# Shaping a nanobody against a DUF4911 protein

The target is a DUF4911 domain-containing protein from Desulfotomaculum copahuensis, or possibly one domain of it. Its site spans a helix, a strand and nearby loops.

Target sequence: MIQMEECLFLMLEGINGGKLFIEQTLNDVTGVNCVYGGGEQFFYVLYDPSLTDQDAVIEALIRAGLEIRQFHHIPV

Starting nanobody: QVQLQESGGGLVQPGGSLRLSCAASGLTGTVFSMSWYRQAPGKERELVATTYVRSGTTQYADSVKGRFTISRDNAKNTVSLQMNSLKPEDTAVYYCNLISSRGGIISEYWGQGTQVTVSS

A model of the two together, with the target as the first chain:
Amino acid sequence: MIQMEECLFLMLEGINGGKLFIEQTLNDVTGVNCVYGGGEQFFYVLYDPSLTDQDAVIEALIRAGLEIRQFHHIPV
Amino acid sequence: QVQLQESGGGLVQPGGSLRLSCAASGLTGTVFSMSWYRQAPGKERELVATTYVRSGTTQYADSVKGRFTISRDNAKNTVSLQMNSLKPEDTAVYYCNLISSRGGIISEYWGQGTQVTVSS
């Protein structure tokens, strides 16, 4: 049994609290495995599609007050 | 193009009720949240209530908890705000807000506002 991962690219609108804040926000979303990124604008979220989906991740970020400009799936 | 139209505002006595509605037209893509904000003269615009579409989660400003109820009609892309036990401090222009995406781009939309006046 191999756990599948999907990758969500995020472009934030300016400086919104950085990688640590995104990790803290997504800690409550079951199935989010890790967050990658440098700086304050471009991030990647790896998640298990059997446990969550892209829209759930985006909603959690919006609910936390993060300003997302763009997102898209990254083929893996 | 996306347009939000508020309705239901008016003049009401303290203790009264009003129901605001916001109709969204021209929507494409995914709606993430619909919200009500208000702005009283000389004050900053403040969040009143939000409903999140995917989870159904609702959030309220402390000043309106227990008195206001946000609800959404999925079939008509409308959001409503039932306002009970109204107080003079609820007097403001109320604005509908919507956050959506299309093609991976997040956009925020605002209505033009509807006046609510609570006065004896």
């Amino acid at each position: 049994m191999i756990q599948m991962e999907e990758c969500l690219f995020l472009m934030l609108e300016g400086i919104n609290g950085g990688k640590l804040f995104i990790e803290q926000t997504l800690n409550d979303v079951t199935g989010v495995n890790c967050v990658y990124g440098g700086g304050e604008q471009f991030f990647y979220v790896l998640y298990d599609p059997s446990l969550t989906d892209q829209d759930a991740v985006i909603e959690a970020l919006i609910r936390a007050g993060l300003e997302i400009r763009q997102f898209h799936h990254i083929p893996v | 193009q996306v347009q939000l139209q508020e309705s239901g505002g008016g003049l009401v006595q303290p203790g009264g009720s009003l129901r605001l509605s916001c109709a969204a037209s021209g929507l494409t893509g995914t709606v993430f949240s619909m919200s009500w904000y208000r702005q009283a003269p000389g004050k900053e615009r403040e969040l009143v209530a939000t409903t999140y579409v995917r989870s159904g989660t609702t959030q309220y400003a402390d000043s309106v908890k227990g008195r206001f109820t946000i609800s959404r009609d999925n079939a008509k892309n409308t959001v409503s705000l039932q306002m009970n036990s109204l107080k003079p401090e609820d007097t403001a222009v109320y604005y509908c807000n919507l956050i959506s995406s299309r093609g991976g781009i997040i956009s925020e939309y605002w209505g033009q506002g509807t006046q609510v006046t609570v006065s004896s």

Numbering runs sequentially along each chain, without an antibody scheme. All structures and binding effects here are computed, not measured.

Initially, the binder's CDR1 and CDR2 loops meet the target's helix, from Asp55 to Arg63, while CDR3 follows the strand from Arg69 to Phe71. Each mutant is made from, and compared with, the baseline: the best design so far.

## 1. Gly104→Arg

What does arginine do at this CDR3 position?

The modelled interaction gets far weaker. The binder's Gly104 makes a backbone hydrogen bond with the target's Phe71, whereas the mutant has no reliable placement. Arginine may be awkward to accommodate beside the strand.

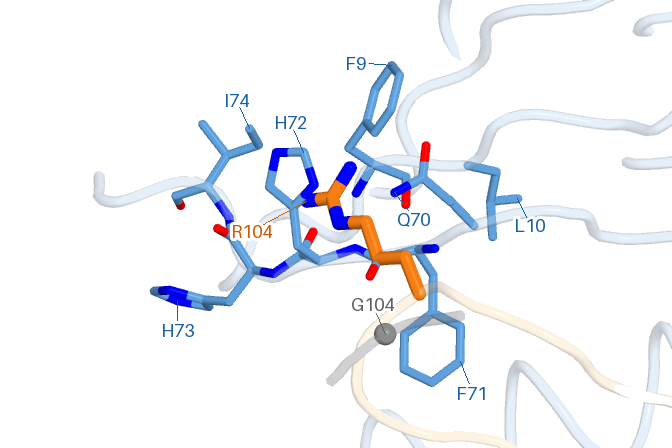
Gly104→Arg overlaid on the earlier pose near the target's Gln70, Phe71 and His72, with the old side chain gray, the new orange and target residues blue. In every panel, a dashed line is a polar contact in that particular model; the text goes by what most predictions agree on, which may be fewer bonds.

## 2. Ser33→Pro/Tyr52→Lys/Ile99→Leu

How do these replacements, spread across the CDRs, fare?

This is a much poorer predicted binder, with no dependable pose. In the baseline, Tyr52 rests against the target's Glu59 and Arg63, Ile99 meets its Ile62, and Ser33 grazes that same isoleucine. Losing the aromatic ring or constraining CDR1 with proline could hurt, but neither is tested alone.

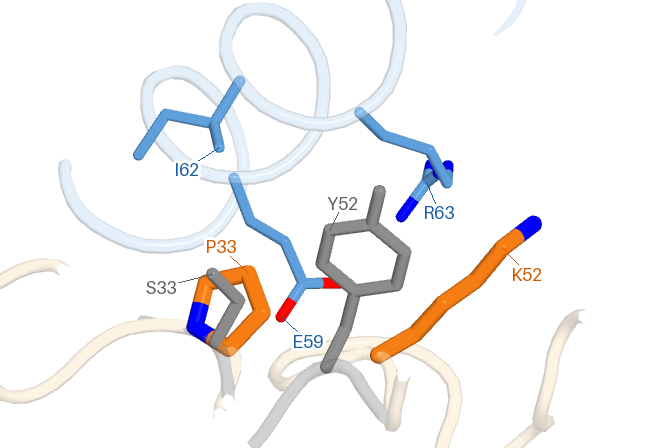
Tyr52→Lys and Ser33→Pro overlaid on the earlier pose beside the target's Glu59, Ile62 and Arg63.

## 3. Phe32→Leu/Ser101→Arg/Gly104→Ala

What follows from changing these neighbours of the target's Phe71?

Predicted binding weakens sharply, and the docking becomes uncertain. The binder's Phe32 normally covers the target's Asp55, Ile58, Glu59, Ile62 and Phe71, a surface leucine might fill less well. Ser101 and Gly104 also contact that Phe71, so the cause stays unresolved.

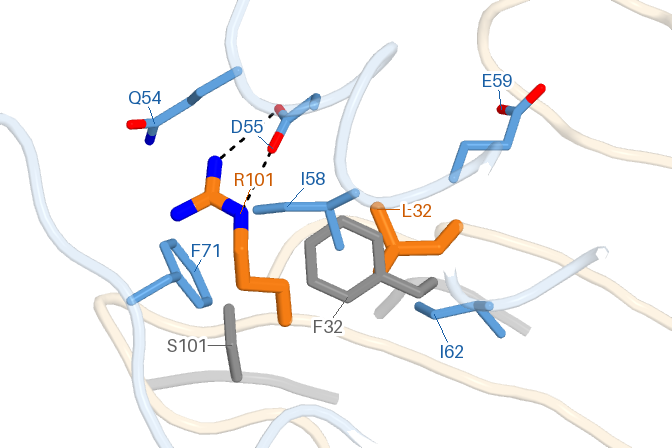
Phe32→Leu and Ser101→Arg with the target's Asp55, Ile58, Ile62 and Phe71.

## 4. Ser101→Glu

How does an acidic side chain fare here in CDR3?

The modelled interaction becomes much weaker. The binder's small Ser101 sits against the target's Phe71, while the mutant finds no convincing pose. A longer, charged group is probably ill suited to that nonpolar ring.

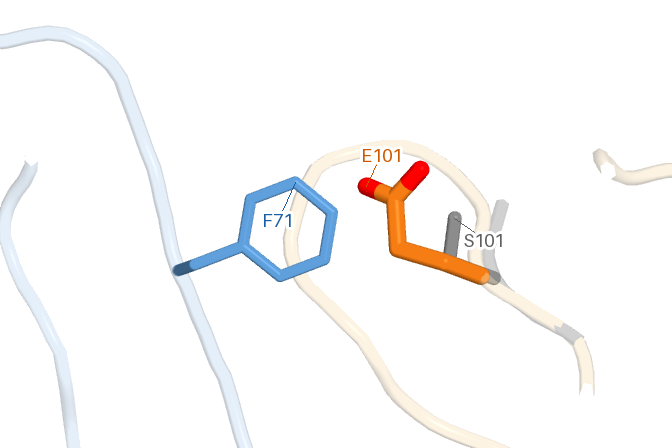
Ser101→Glu overlaid on the earlier pose next to the target's Phe71.

## 5. Arg54→Lys/Ile99→Arg

What happens with lysine in CDR2 and arginine in CDR3?

The mutant is a better predicted binder and becomes the baseline. Lys54 preserves arginine's salt bridge to the target's Asp53, and lies against its Ala56 and Glu59 instead of Asp55 and Ala56. Arg99 only brushes the target's Ile62, which Ile99 pressed against.

The binder's Thr57 gains contact with the target's Arg63. Binder Ile106 reaches target Ile62 but loses its backbone bond to Arg69. Added positive charge may suit this acidic site, though neither replacement can claim the gain alone.

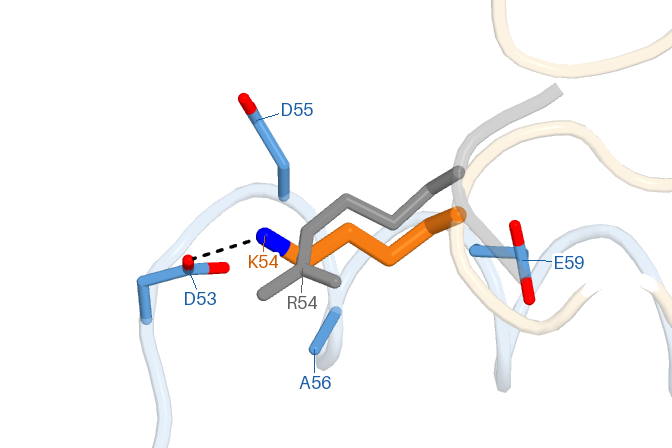
Arg54→Lys among the target's Asp53, Asp55, Ala56 and Glu59.

## 6. Lys54→Tyr

What is the effect of an aromatic ring at this CDR2 position?

Predicted binding falls steeply, leaving no trustworthy pose. Tyrosine cannot reproduce the salt bridge between the binder's Lys54 and the target's Asp53, which suggests that positive charge matters here.

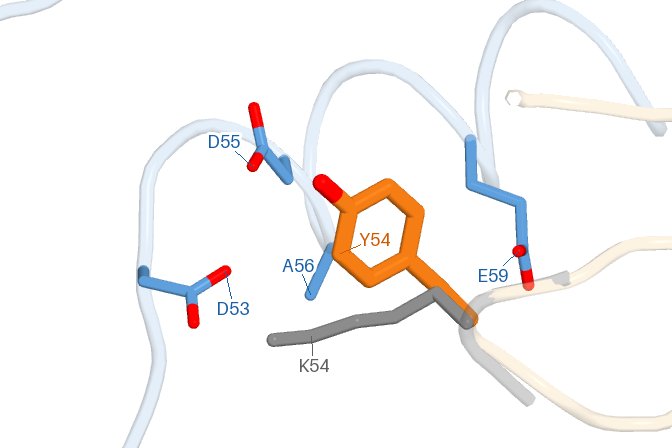
Lys54→Tyr overlaid on the earlier pose near the target's Asp53, Asp55, Ala56 and Glu59.

## 7. Phe32→Leu/Tyr52→His

What do smaller side chains do opposite the helix?

They make a far poorer predicted binder, whose position is uncertain. The baseline's Phe32 spreads over the target's Ile58, Ile62 and their neighbours, and its Tyr52 meets the target's Glu59 and Arg63. Reduced coverage is a plausible cause, but either replacement could be responsible.

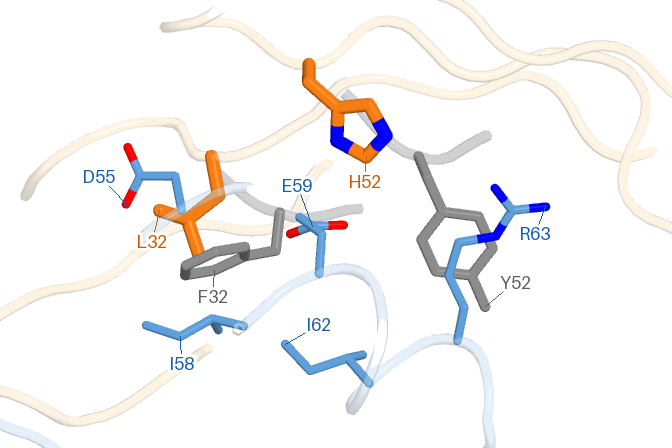
Phe32→Leu and Tyr52→His facing the target's Ile58, Glu59, Ile62 and Arg63.

## 8. Phe32→Tyr/Ser33→Asp/Glu108→Arg

How does this combination in CDR1 and CDR3 compare?

The modelled interaction gets stronger, and all three replacements enter the baseline. Tyr32 retains phenylalanine's contact with the target's Ile58 and Ile62, gives up Glu59 and adds a hydrogen bond to Asp55. Arg108 forms a salt bridge with the target's Glu67, where glutamate had no lasting partner. Asp33, replacing a serine without steady contacts, just grazes target Ile62.

The binder's Ile106 also regains its backbone bond to the target's Arg69. The new polar pairings plausibly help, but their shares cannot be separated.

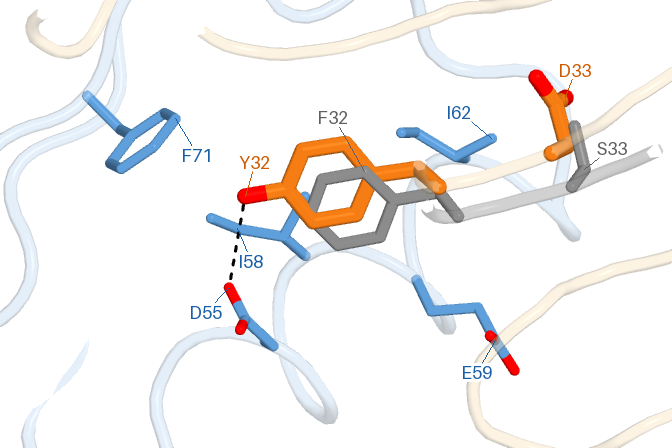
Phe32→Tyr and Ser33→Asp near the target's Asp55, Ile58, Ile62 and Phe71.

## 9. Val53→Ser/Gly104→Phe

What comes of a smaller residue in CDR2 and a larger one in CDR3?

The result is a much poorer predicted binder that docks unreliably. The binder's Val53 has only glancing contact with the target's Glu59, whereas Gly104 bonds to the target's strand. Phenylalanine might disturb that pairing, although the serine cannot be excluded.

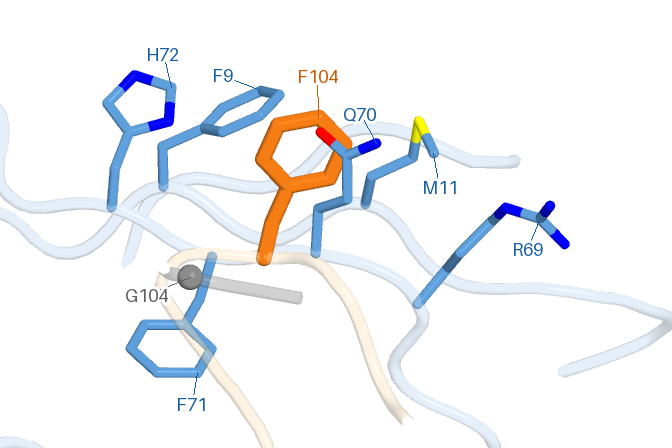
Gly104→Phe overlaid on the earlier pose by the target's Gln70, Phe71 and His72.

## 10. Ser55→Asp/Gly104→Gln

How does the interface respond to this polar pair?

The modelled interaction weakens greatly, and no clear pose emerges. The binder's Ser55 hydrogen-bonds to the target's Glu59 and Arg63, so aspartate could be repelled by that glutamate. Glutamine simultaneously alters the residue bonded to target Phe71, leaving the cause ambiguous.

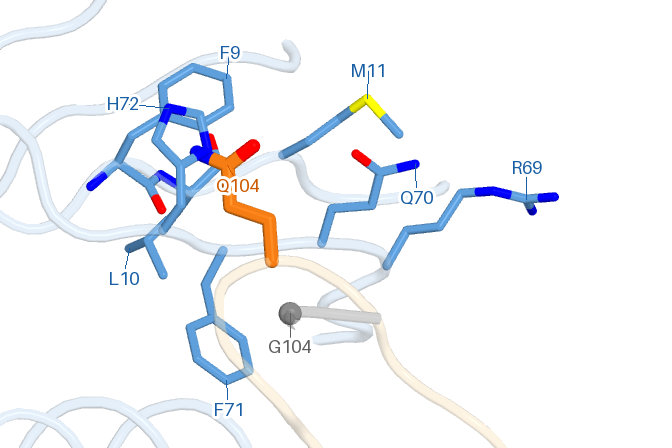
Gly104→Gln overlaid on the earlier pose alongside the target's Gln70, Phe71 and His72.

## 11. Tyr52→Phe/Gly104→Lys/Arg108→Thr

What do these replacements in CDR2 and CDR3 add up to?

Predicted binding is essentially unchanged, so the baseline stays. Phe52 keeps tyrosine's contacts with the target's Glu59, Ile62 and Arg63, suggesting the hydroxyl is dispensable. Lys104 retains the backbone bond to target Phe71 and reaches His72, so glycine is not strictly required.

Salt bridges from binder positions 99 and 108 to the target's Glu67 disappear, while binder Thr30 gains a hydrogen bond to target Asp55. Gains and losses may cancel.

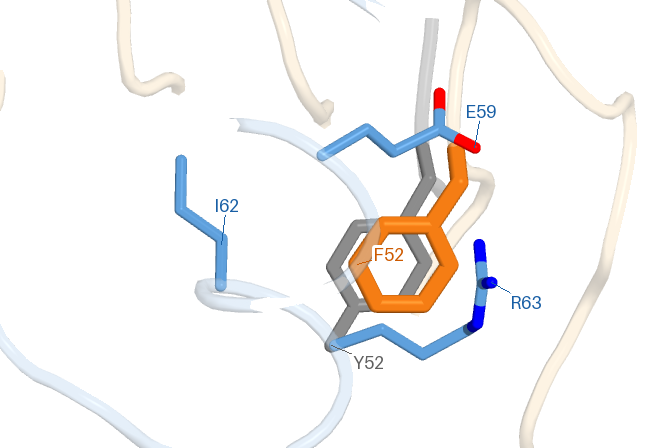
Tyr52→Phe against the target's Glu59, Ile62 and Arg63.

## 12. Ile106→Met

What does an unbranched hydrophobic side chain do in CDR3?

It gives a better predicted binder, which becomes the baseline. Like isoleucine, Met106 nestles against the target's Ile68 and Phe71 and pairs with the backbone of Arg69. The binder's Tyr32 gains contact with target Phe71, while its Ser55 loses a hydrogen bond to target Arg63. Methionine's flexibility may let this nonpolar cluster settle more snugly.

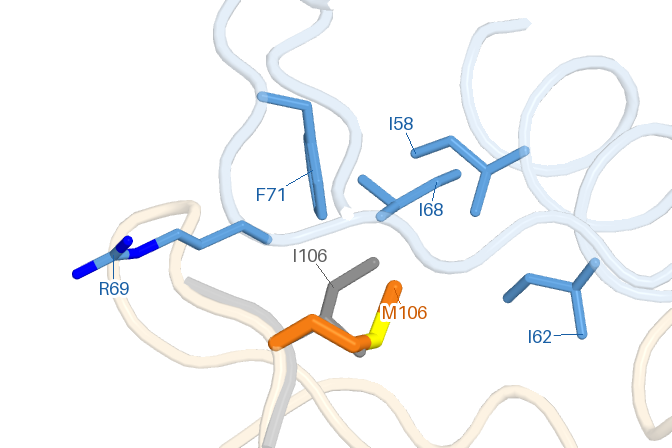
Ile106→Met beside the target's Ile62, Ile68, Arg69 and Phe71.

## 13. Gly104→Leu

How does leucine fare beside the strand?

The modelled interaction gets weaker. Leu104 keeps the backbone bond to the target's Phe71 and adds contact with His72, but the binder's Ile105 loses touch with target Gln70. Lysine shows the same pattern in a mutant that holds level, so these contacts do not fully explain the decline.

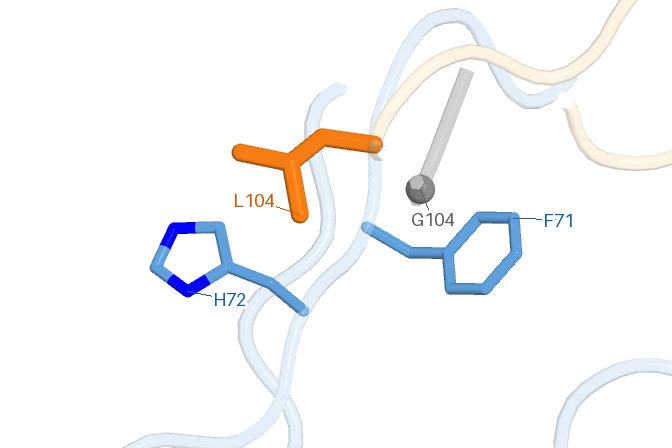
Gly104→Leu with the target's Phe71 and His72.

## 14. Thr30→Ser/Lys54→Glu/Gly104→Trp

What happens when a charge reversal accompanies two size changes?

Predicted binding drops heavily, with no credible placement. The binder's Thr30 scarcely reaches the target's Asp55, but Lys54 pairs with its Asp53, which would probably repel glutamate. Tryptophan could also crowd the strand where Gly104 bonds. None of these effects is isolated.

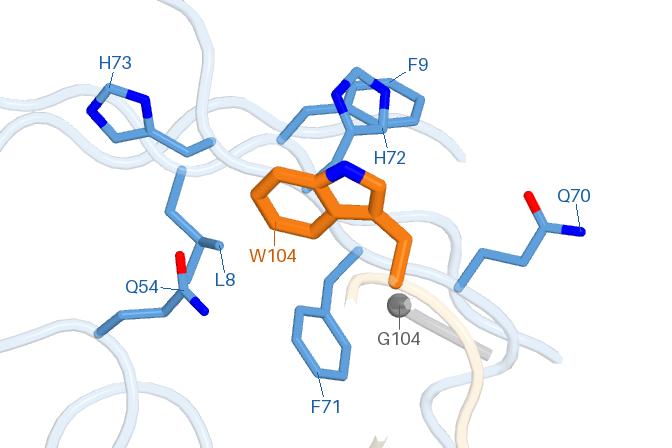
Gly104→Trp overlaid on the earlier pose near the target's Gln70, Phe71 and His72.

## 15. Asp33→Tyr

What does a large ring do at this CDR1 position?

The mutant is a far poorer predicted binder. Tyr33 leans on the target's Ile62, which aspartate only skims, but the binder's Tyr52 and Arg99 both lose contact with that isoleucine. The ring may be displacing its neighbours, at a cost greater than its own contact repays.

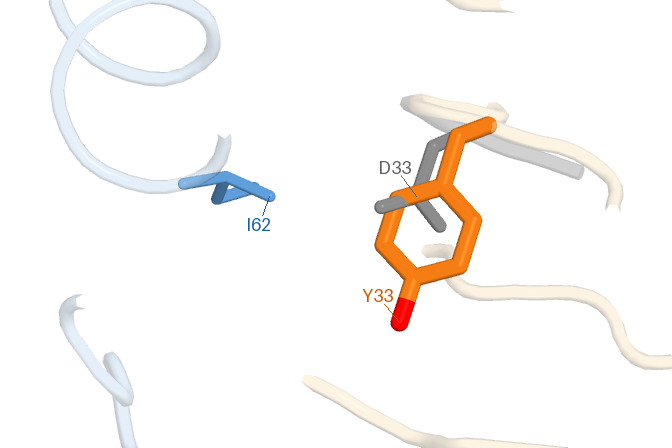
Asp33→Tyr next to the target's Ile62.

## 16. Lys54→Arg/Arg99→Lys

What is the effect of exchanging these basic residues?

The modelled interaction becomes weaker. Both salt bridges survive, from Arg54 to the target's Asp53 and from Lys99 to its Glu67. However, the binder's Arg108 loses target Glu67, its Tyr32 leaves target Phe71, and its Tyr52 leaves target Ile62. Shape apparently matters alongside charge, though either replacement could be the cause.

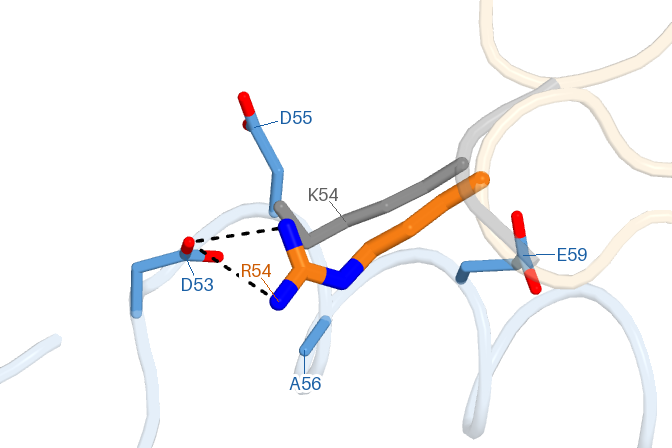
Lys54→Arg facing the target's Asp53, Asp55, Ala56 and Glu59.

## What this target wants

The best design is mutant 12, carrying Phe32→Tyr/Ser33→Asp/Arg54→Lys/Ile99→Arg/Ile106→Met/Glu108→Arg. It is a far better predicted binder than the start, with a confidently modelled interface.

Final sequence: QVQLQESGGGLVQPGGSLRLSCAASGLTGTVYDMSWYRQAPGKERELVATTYVKSGTTQYADSVKGRFTISRDNAKNTVSLQMNSLKPEDTAVYYCNLRSSRGGIMSRYWGQGTQVTVSS

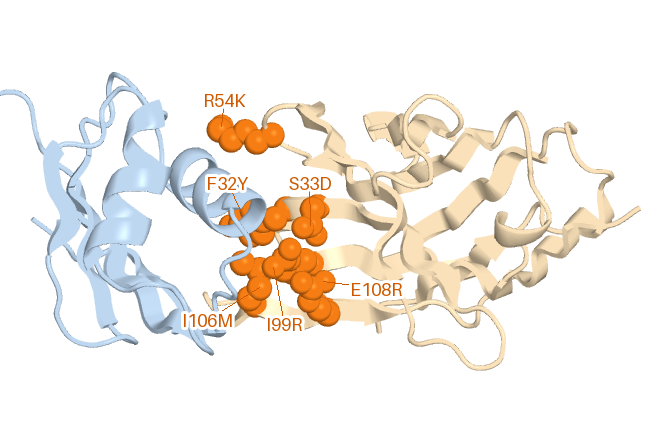
The whole final complex, with the target pale blue, the binder pale orange and side chains differing from the start as orange spheres.

The predictions favor covering the target's nonpolar patch of Ile58, Ile62, Ile68 and Phe71 with aromatic rings at binder positions 32 and 52 and methionine at 106. Tyrosine at 32 can also hydrogen-bond to the target's Asp55.

Around that patch, they favor positive charge: binder Lys54 toward target Asp53, and binder Arg99 and Arg108 toward target Glu67. The binder's Ser55 supplies hydrogen bonding to the target's Glu59, while the backbones of binder residues 104 and 106 pair with the target's strand.

Glycine remains the safest predicted choice at binder position 104, although lysine is tolerated in one combination. The clearest things to avoid, each lowering predicted binding on its own, are tyrosine at binder position 33 or 54, glutamate at 101, and arginine or leucine at 104.